Engineer: The target is the Fe-S cluster assembly iron-binding protein IscA from Catenuloplanes, or possibly one domain of it: MFMVTGNAAEVIRRLAERERAPSGAGLRIAADPRAGELTVGLSPRPSQGDTVLQAGGAYLFLCPVALQALDDKALDATMTEDGDVDFVMADQPR

The starting binder is an antibody Fv: VH: QITLKESGPTLVKPTQTLTLTCTVSGFALSSSIINWIRQPPGKALEWLGVIYVLDGTRYNAAFMSRLTITKDNSKNQVVLTMNNMDPVDTATYYCARERKFNGRKRFDYWGQGTLVTVSS VL: DIQMTQSPSSLSASVGDRVTITCKASQDISDDLAWYQQKPGKAPKLLIYDATTLRTGVPDRFSGSGYGTDFTFTISSLQPEDIATYFCQQFDGLPLTFGQGTKLEIK

Folding the sequences together gives this model.
Amino acid sequence: MFMVTGNAAEVIRRLAERERAPSGAGLRIAADPRAGELTVGLSPRPSQGDTVLQAGGAYLFLCPVALQALDDKALDATMTEDGDVDFVMADQPR
Amino acid sequence: QITLKESGPTLVKPTQTLTLTCTVSGFALSSSIINWIRQPPGKALEWLGVIYVLDGTRYNAAFMSRLTITKDNSKNQVVLTMNNMDPVDTATYYCARERKFNGRKRFDYWGQGTLVTVSS
Amino acid sequence: DIQMTQSPSSLSASVGDRVTITCKASQDISDDLAWYQQKPGKAPKLLIYDATTLRTGVPDRFSGSGYGTDFTFTISSLQPEDIATYFCQQFDGLPLTFGQGTKLEIK
Repeated sequence: MFMVTGNAAEVIRRLAERERAPSGAGLRIAADPRAGELTVGLSPRPSQGDTVLQAGGAYLFLCPVALQALDDKALDATMTEDGDVDFVMADQPR
Repeated sequence: QITLKESGPTLVKPTQTLTLTCTVSGFALSSSIINWIRQPPGKALEWLGVIYVLDGTRYNAAFMSRLTITKDNSKNQVVLTMNNMDPVDTATYYCARERKFNGRKRFDYWGQGTLVTVSS
Repeated sequence: DIQMTQSPSSLSASVGDRVTITCKASQDISDDLAWYQQKPGKAPKLLIYDATTLRTGVPDRFSGSGYGTDFTFTISSLQPEDIATYFCQQFDGLPLTFGQGTKLEIK
């Protein structure tokens, strides 16, 4: 099952505040199955077909392809002093 | 500190296969998008291709039949293979990290580049 | 393929001058445009992305403007360390394409 770390949840919350996103906004993760491309960004709402996850007060929206591709992964994140965000997809412990 | 470094042969004979390795440090390759770009001496940059987070690849159609990009996340390495080299392929070859968020993209870090000369 | 055409191809200016370089896309690329500085023997350095957003740490004498097909890069007061070649690059579609560059020299 895809997991979200406390760091990632905090970063998503801070990002939503910085961008003045509407209530219920979250991090959307989508994949293009033809290219194998993973896209990440803030979305005001889930798209049709998304799985909605809630972790640590943050929302995540995963398209079906992304959910399947990330099933055994964890989302981690850091925010630099300059406000740049670095999201990391890591293996889960055990 | 974020770095990318290209390594491989600096001299290749016509018809040979070029293999270049981009070794990355300071960030997780498994969550990163890496592009290969080249610059012939005195000419514009030319995009060669990209490998995405989920290992999908896209190639410039002008080179697509000759290019392969692969990666090994455990070694922090992205490998470019280019078949059937010709003297016109003489260029400095770069790997670059693509950042993508909210559909907005940029190449924020580049390797120093490696000059590959193709001659007999 | 999206063609990126820069003007001028070379430019000579004095320290303190305002410098303007233009880049034209062969089709609408919205604001998916970046500007790079490349000094001799070095890799390109990102200055501006999304047409107008200055990368953190880049001096504010550099700026970008434009949307759609016509883009402008400006150095408000040229400094000696700004000697370089400058490129635009579009991120709207594959293959990614670059302008041919503008070589900037100090007279």

Where do they meet?

Analyst: Mostly along the target's strands. Heavy CDR3 lies against a hydrophobic patch including target Leu27, Val40 and Phe87, heavy CDR2 covers target Ala35 to Leu38, and heavy CDR1 meets target Val88 and Met89. Light CDR2 reaches target Asp82. Numbering is sequential along each chain, with no antibody scheme. All structures and outcomes here are computed from models of the interface, not measured.

Engineer: Heavy Tyr52 rests on target Ala35 and Glu37, and heavy Phe101 on target Leu15, Leu27, Val40, Gly41 and Phe87. Does heavy Y52V+F101L help or hurt?

Analyst: It is predicted to hurt badly. The design has no reliable bound arrangement, so there are no new contacts to read. Two smaller side chains probably leave gaps where the rings sat, but their effects cannot be separated here.

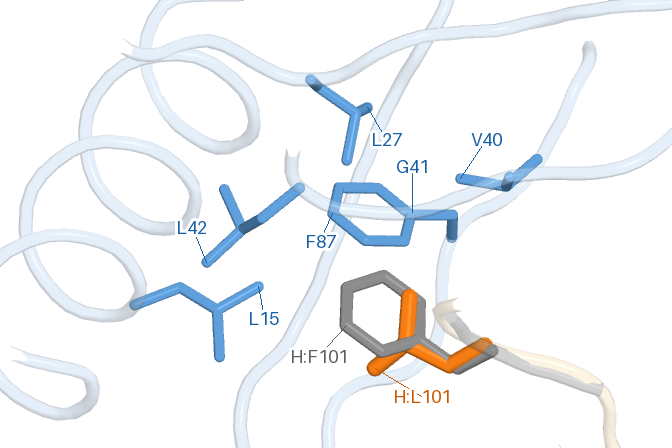
Heavy F101L overlaid on the earlier pose near target Leu15, Leu27, Val40 and Phe87, with the old side chain gray, the new one orange and target residues blue. Here and below, any dashes link polar atoms that lie close in one sampled model; a bond that most other predictions lack is treated as absent in the text.

Engineer: Heavy Arg99 only grazes target Asp86. Does heavy R99W improve on the starting design?

Analyst: Yes, predicted binding improves, and this becomes the template, the design that further changes build on. Heavy Trp99 hydrogen-bonds to the backbone of target Val85. Salt bridges also appear from heavy Arg97 to target Asp86 and from heavy Arg106 to target Asp84. The indole may settle the loop so that those arginines reach their partners.

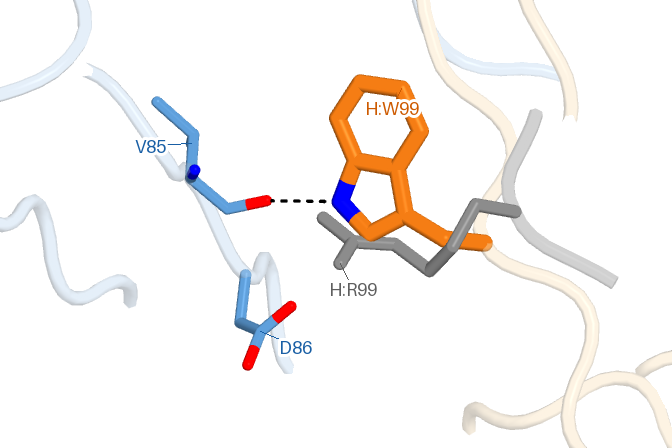
Heavy R99W beside target Val85 and Asp86.

Engineer: In this template, heavy Tyr52 leans on target Glu37. If I'm considering ordering heavy Y52H, should I expect better or worse binding?

Analyst: Much worse; modelled binding drops sharply, and the antibody cannot be placed with confidence. Histidine's smaller, more polar ring may cover this surface poorly.

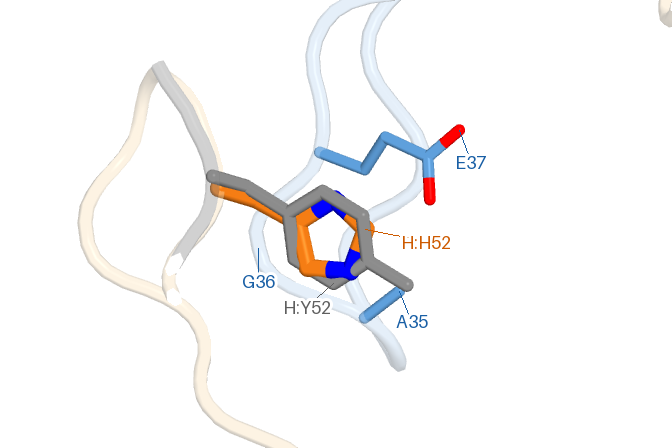
Heavy Y52H beside target Ala35, Gly36 and Glu37.

Engineer: Heavy Leu54 touches target Gly36, Leu38 and Ala69, and shares a backbone hydrogen bond with that glycine. Is heavy L54H predicted to strengthen or weaken binding?

Analyst: To weaken it greatly, with no dependable pose. Leucine likely fits this nonpolar spot in a way that a flat, polar imidazole cannot, and a poor fit could also disturb the backbone pairing.

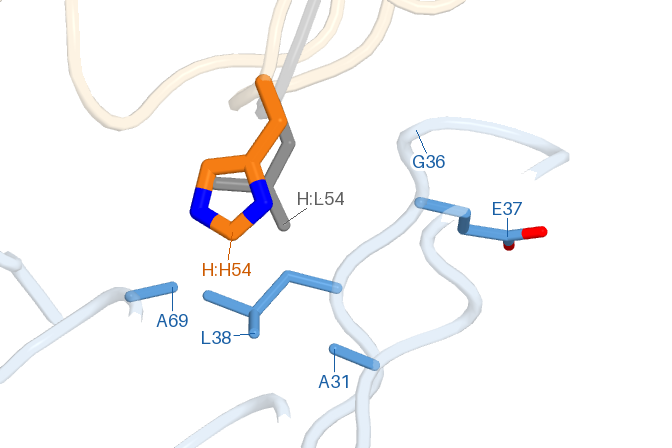
Heavy L54H overlaid on the earlier pose near target Gly36, Leu38 and Ala69.

Engineer: Heavy Ser31 sits against target Val88 and Met89, and heavy Phe101 against target Leu27, Val40, Gly41 and Phe87. True or false: heavy S31V+F101Q would cost some binding.

Analyst: True, a great deal of predicted binding is lost, and no convincing complex emerges. Putting a polar amide into the hydrophobic patch is a plausible cause, though the branched valine could contribute too.

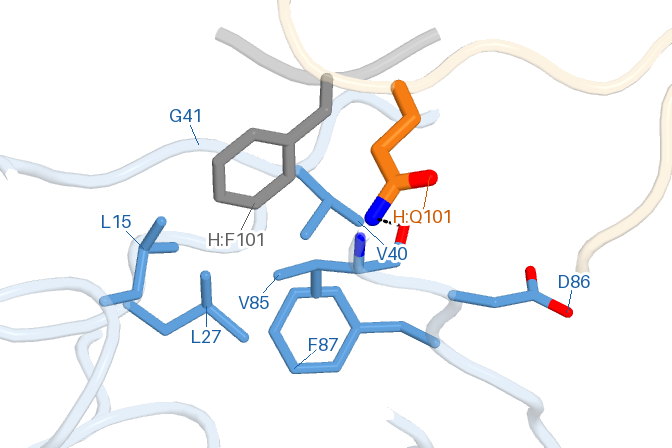
Heavy F101Q with target Leu15, Leu27, Val40 and Phe87.

Engineer: Is heavy F101M alone, replacing the ring on that same patch, bad news for binding?

Analyst: Yes, predicted binding suffers severely, again without a trustworthy pose. Methionine is hydrophobic, so that property alone seems insufficient. The patch probably needs the broad, rigid shape of phenylalanine.

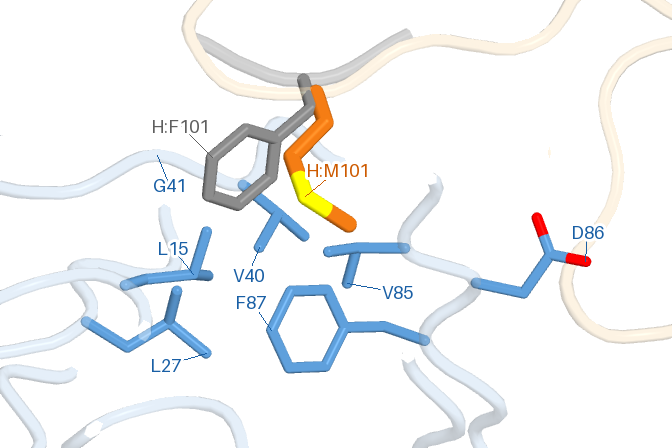
Heavy F101M overlaid on the earlier pose near target Leu27, Val40, Gly41 and Phe87.

Engineer: Back to heavy Leu54, against target Gly36, Leu38 and Ala69. Does heavy L54R help or hurt?

Analyst: It hurts heavily in the prediction, which leaves the antibody's placement uncertain. Although target Glu37 is close, a long, charged side chain apparently suits this nonpolar spot no better than histidine does.

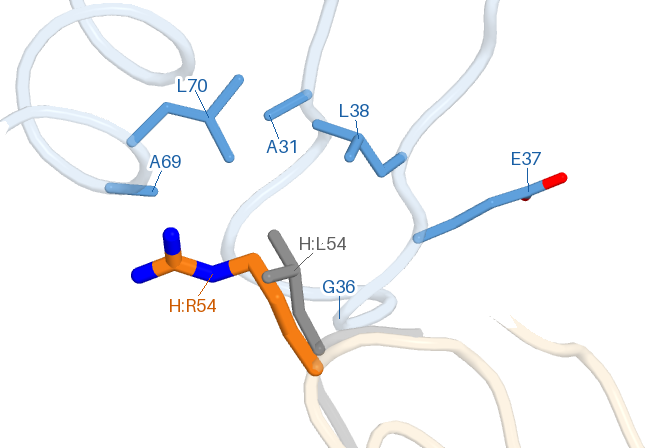
Heavy L54R overlaid on the earlier pose near target Gly36, Glu37, Leu38 and Ala69.

Engineer: Heavy Y52W changes the ring lying on target Glu37. Is binding improved over the template?

Analyst: No, predicted binding is on a par, so the template keeps tyrosine. Heavy Trp52 touches target Ala35 as well as Glu37. There seems to be room for a larger ring, but little reward for it.

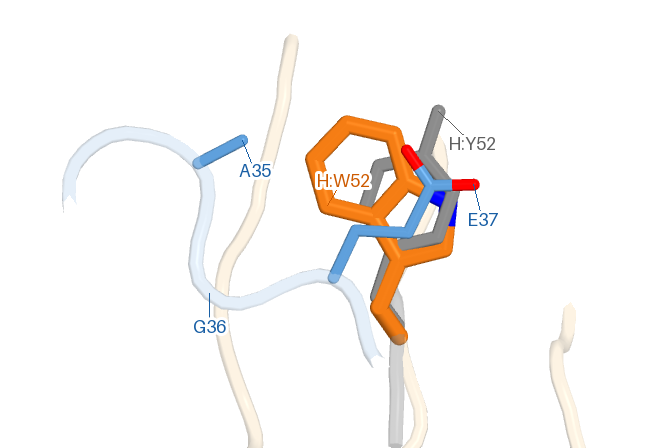
Heavy Y52W beside target Ala35, Gly36 and Glu37.

Engineer: Heavy Asp108 makes no consistent contact with the target. Would a heavy D108N design bind better or worse?

Analyst: Better; computed binding improves, and the change joins the template. Heavy Asn108 has no lasting target contact either, while heavy Leu54 gains one with target Glu37. The contacts do not readily explain the gain. Removing a negative charge near an acidic stretch of the target may ease repulsion, or leave heavy Arg97 freer to engage target Asp86.

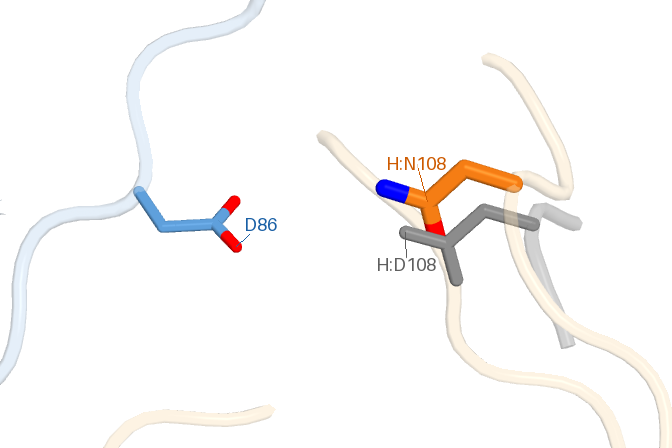
Heavy D108N shown with target Asp86.

Engineer: Heavy Tyr52 contacts target Glu37, and heavy Trp99 bonds to the backbone of target Val85. Should heavy Y52L+W99I strengthen or weaken binding?

Analyst: It is predicted to weaken it. Heavy Leu52 still meets target Glu37, but heavy Ile99 only brushes target Asp84 and Val85. A new hydrogen bond from heavy Arg58 to the backbone of target Ala35 does not make up the difference. Isoleucine's side chain cannot donate a hydrogen bond, which may matter, though losing the ring at heavy position 52 could too.

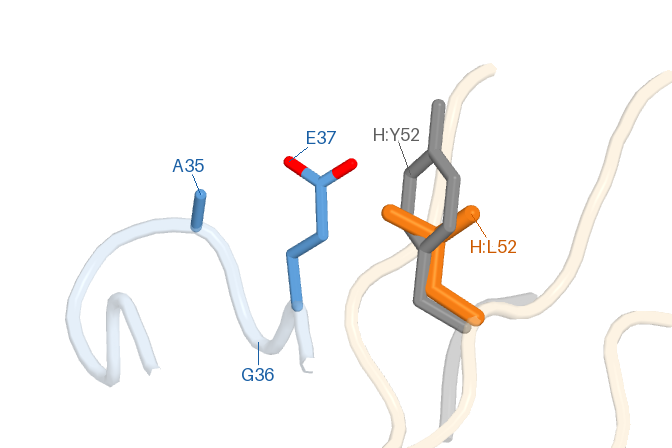
Heavy Y52L beside target Ala35, Gly36 and Glu37.

Engineer: True or false: heavy Y52F, which takes the hydroxyl off the ring against target Glu37, would cost binding.

Analyst: False; predicted binding is retained, and the template stays as it is. Heavy Phe52 keeps the contact with target Glu37. With tyrosine, tryptophan and phenylalanine faring alike, a sizeable, mostly nonpolar ring appears to matter more than the hydroxyl.

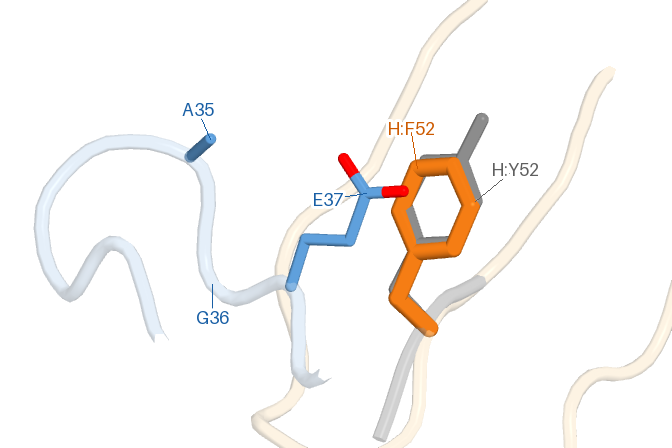
Heavy Y52F beside target Ala35, Gly36 and Glu37.

Engineer: Heavy Ser30 just reaches target Met89, and heavy Lys100 forms a salt bridge with target Glu37. Is heavy S30N+K100N bad news?

Analyst: Yes, modelled binding suffers. Heavy Asn30 gains a hydrogen bond to the backbone of target Met89, but heavy Asn100 loses the bridge and merely skims target Val40. Heavy Leu54 also comes off target Glu37, and heavy Phe101 off target Leu42. The missing charge pair is the likelier cause, although neither change is seen alone.

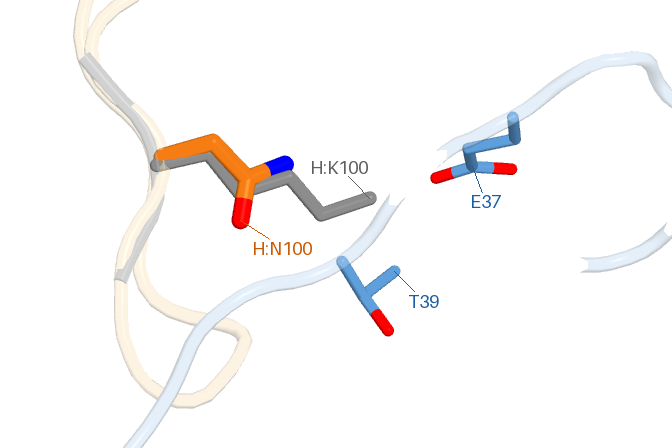
Heavy K100N beside target Glu37 and Thr39.

Engineer: Heavy Asp55 has only a glancing contact with target Gly36. Does heavy D55S help or hurt?

Analyst: Neither, by the prediction, so it is not carried forward. Heavy Ser55 makes the same faint contact, and heavy Leu54 loses its touch on target Glu37. The side chain seems peripheral, and removing a negative charge evidently does not pay everywhere.

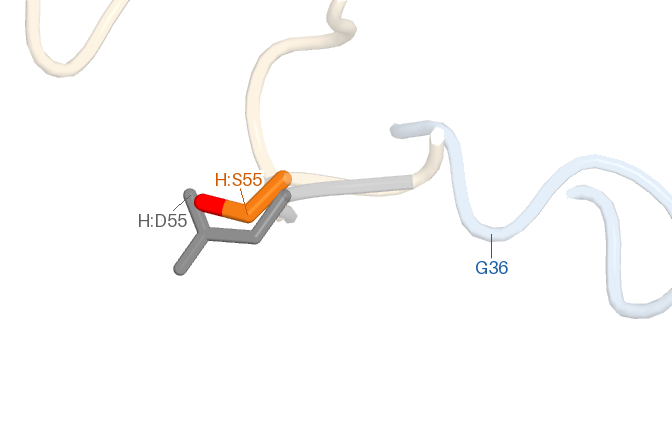
Heavy D55S beside target Gly36.

Engineer: Heavy Arg97 forms a salt bridge with target Asp86. Does heavy R97N improve on the template?

Analyst: No, predicted binding declines steeply. Heavy Asn97 holds no stable contact with the target. Heavy Leu54 also leaves target Glu37, and heavy Gly56 loses its backbone hydrogen bond with target Gly36. A short, neutral amide cannot replace the bridge, and the losses in heavy CDR2 suggest that the arginine helps position the wider interface.

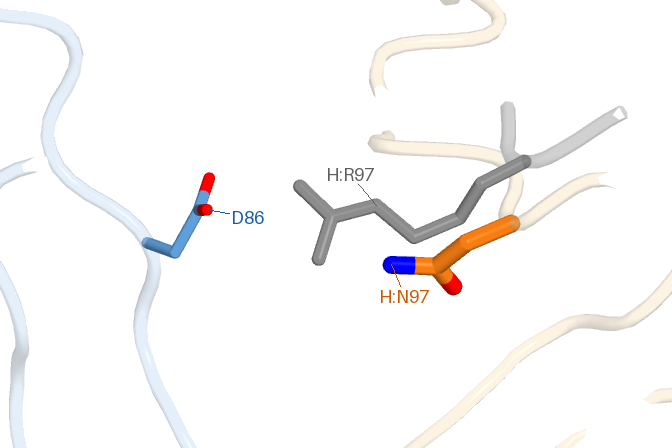
Heavy R97N shown with target Asp86.

Engineer: Heavy Asn102 pairs backbone to backbone with target Val40, rests on target Gly41 and hydrogen-bonds to the backbone of target Leu42. Light Leu54 has no regular target contact. Would heavy N102S + light L54G bind better or worse?

Analyst: Better; expected binding improves, and both changes enter the template. Heavy Ser102 keeps both hydrogen bonds without resting on target Gly41, light Gly54 makes no regular contact, and heavy Ser31 loses its packing against target Val88. Nothing new in the contacts accounts for the gain. Serine may fit the strand edge more easily, or glycine may relax light CDR2, but neither can take the credit alone.

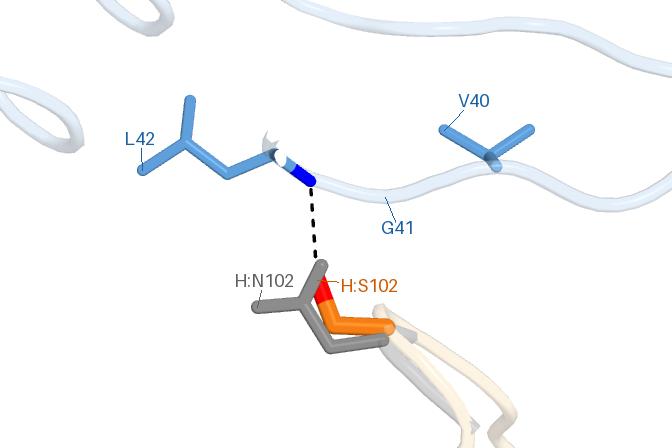
Heavy N102S beside target Val40, Gly41 and Leu42.

Engineer: Heavy Arg106 forms a salt bridge with target Asp84. Is heavy R106Y predicted to strengthen or weaken binding?

Analyst: It is predicted to weaken it greatly. Heavy Tyr106 hydrogen-bonds to target Asp84, and salt bridges appear from heavy Arg104 to target Glu19 and from light Arg55 to target Asp84. A neutral hydroxyl is probably a poor substitute for the charge here, though the contacts alone do not explain so large a drop.

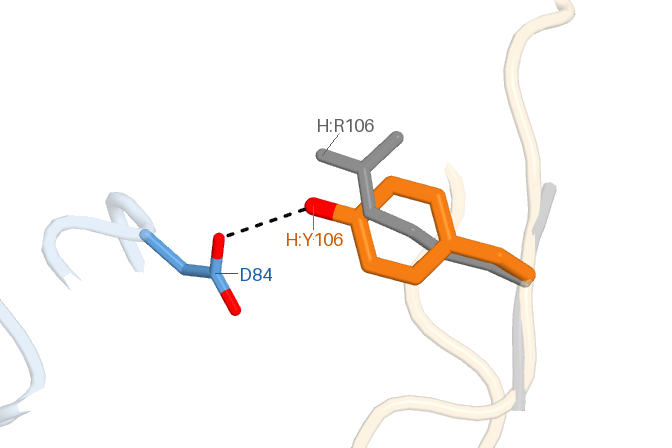
Heavy R106Y beside target Asp84.

Engineer: Which design comes out best overall?

Analyst: The one carrying heavy R99W+N102S+D108N and light L54G. Its interface is confidently modelled, and it is predicted to bind far better than the start: VH: QITLKESGPTLVKPTQTLTLTCTVSGFALSSSIINWIRQPPGKALEWLGVIYVLDGTRYNAAFMSRLTITKDNSKNQVVLTMNNMDPVDTATYYCAREWKFSGRKRFNYWGQGTLVTVSS VL: DIQMTQSPSSLSASVGDRVTITCKASQDISDDLAWYQQKPGKAPKLLIYDATTGRTGVPDRFSGSGYGTDFTFTISSLQPEDIATYFCQQFDGLPLTFGQGTKLEIK

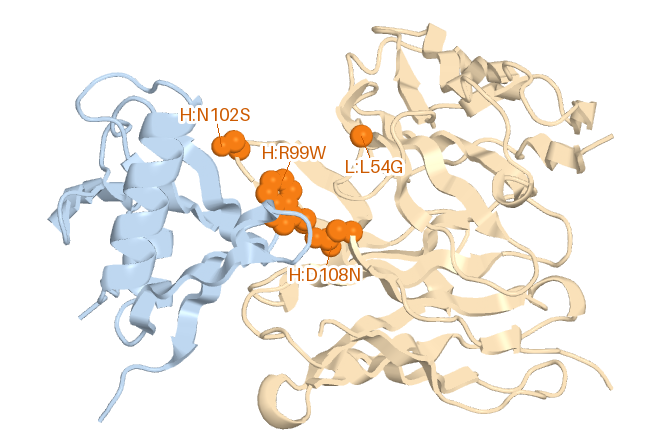
The whole final complex, with the target pale blue, the binder pale orange and side chains that differ from the start as orange spheres.

Engineer: So what does this target want from a binder?

Analyst: The predictions favor well-fitted nonpolar side chains: phenylalanine at heavy 101 on the patch around target Leu27, Val40 and Phe87, leucine at heavy 54 against target Gly36 and Leu38, and tyrosine, phenylalanine or tryptophan at heavy 52 over target Glu37. They also favor hydrogen bonds to the target's backbone, from heavy Trp99 to Val85, heavy Ser102 to Val40 and Leu42, and heavy CDR2 to Gly36.

Around these, they favor positive charges facing the target's acids: heavy Arg97 with Asp86, heavy Arg106 with Asp84 and, less certainly, heavy Lys100 with Glu37. Neutral asparagine is preferred over aspartate at heavy 108, while heavy Ser102 and light Gly54 are supported only as a pair.

They argue against trading the heavy Phe101 ring for a flexible chain, putting histidine at heavy 52, putting histidine or arginine at heavy 54, or neutralizing those salt bridges, even when new contacts appear elsewhere.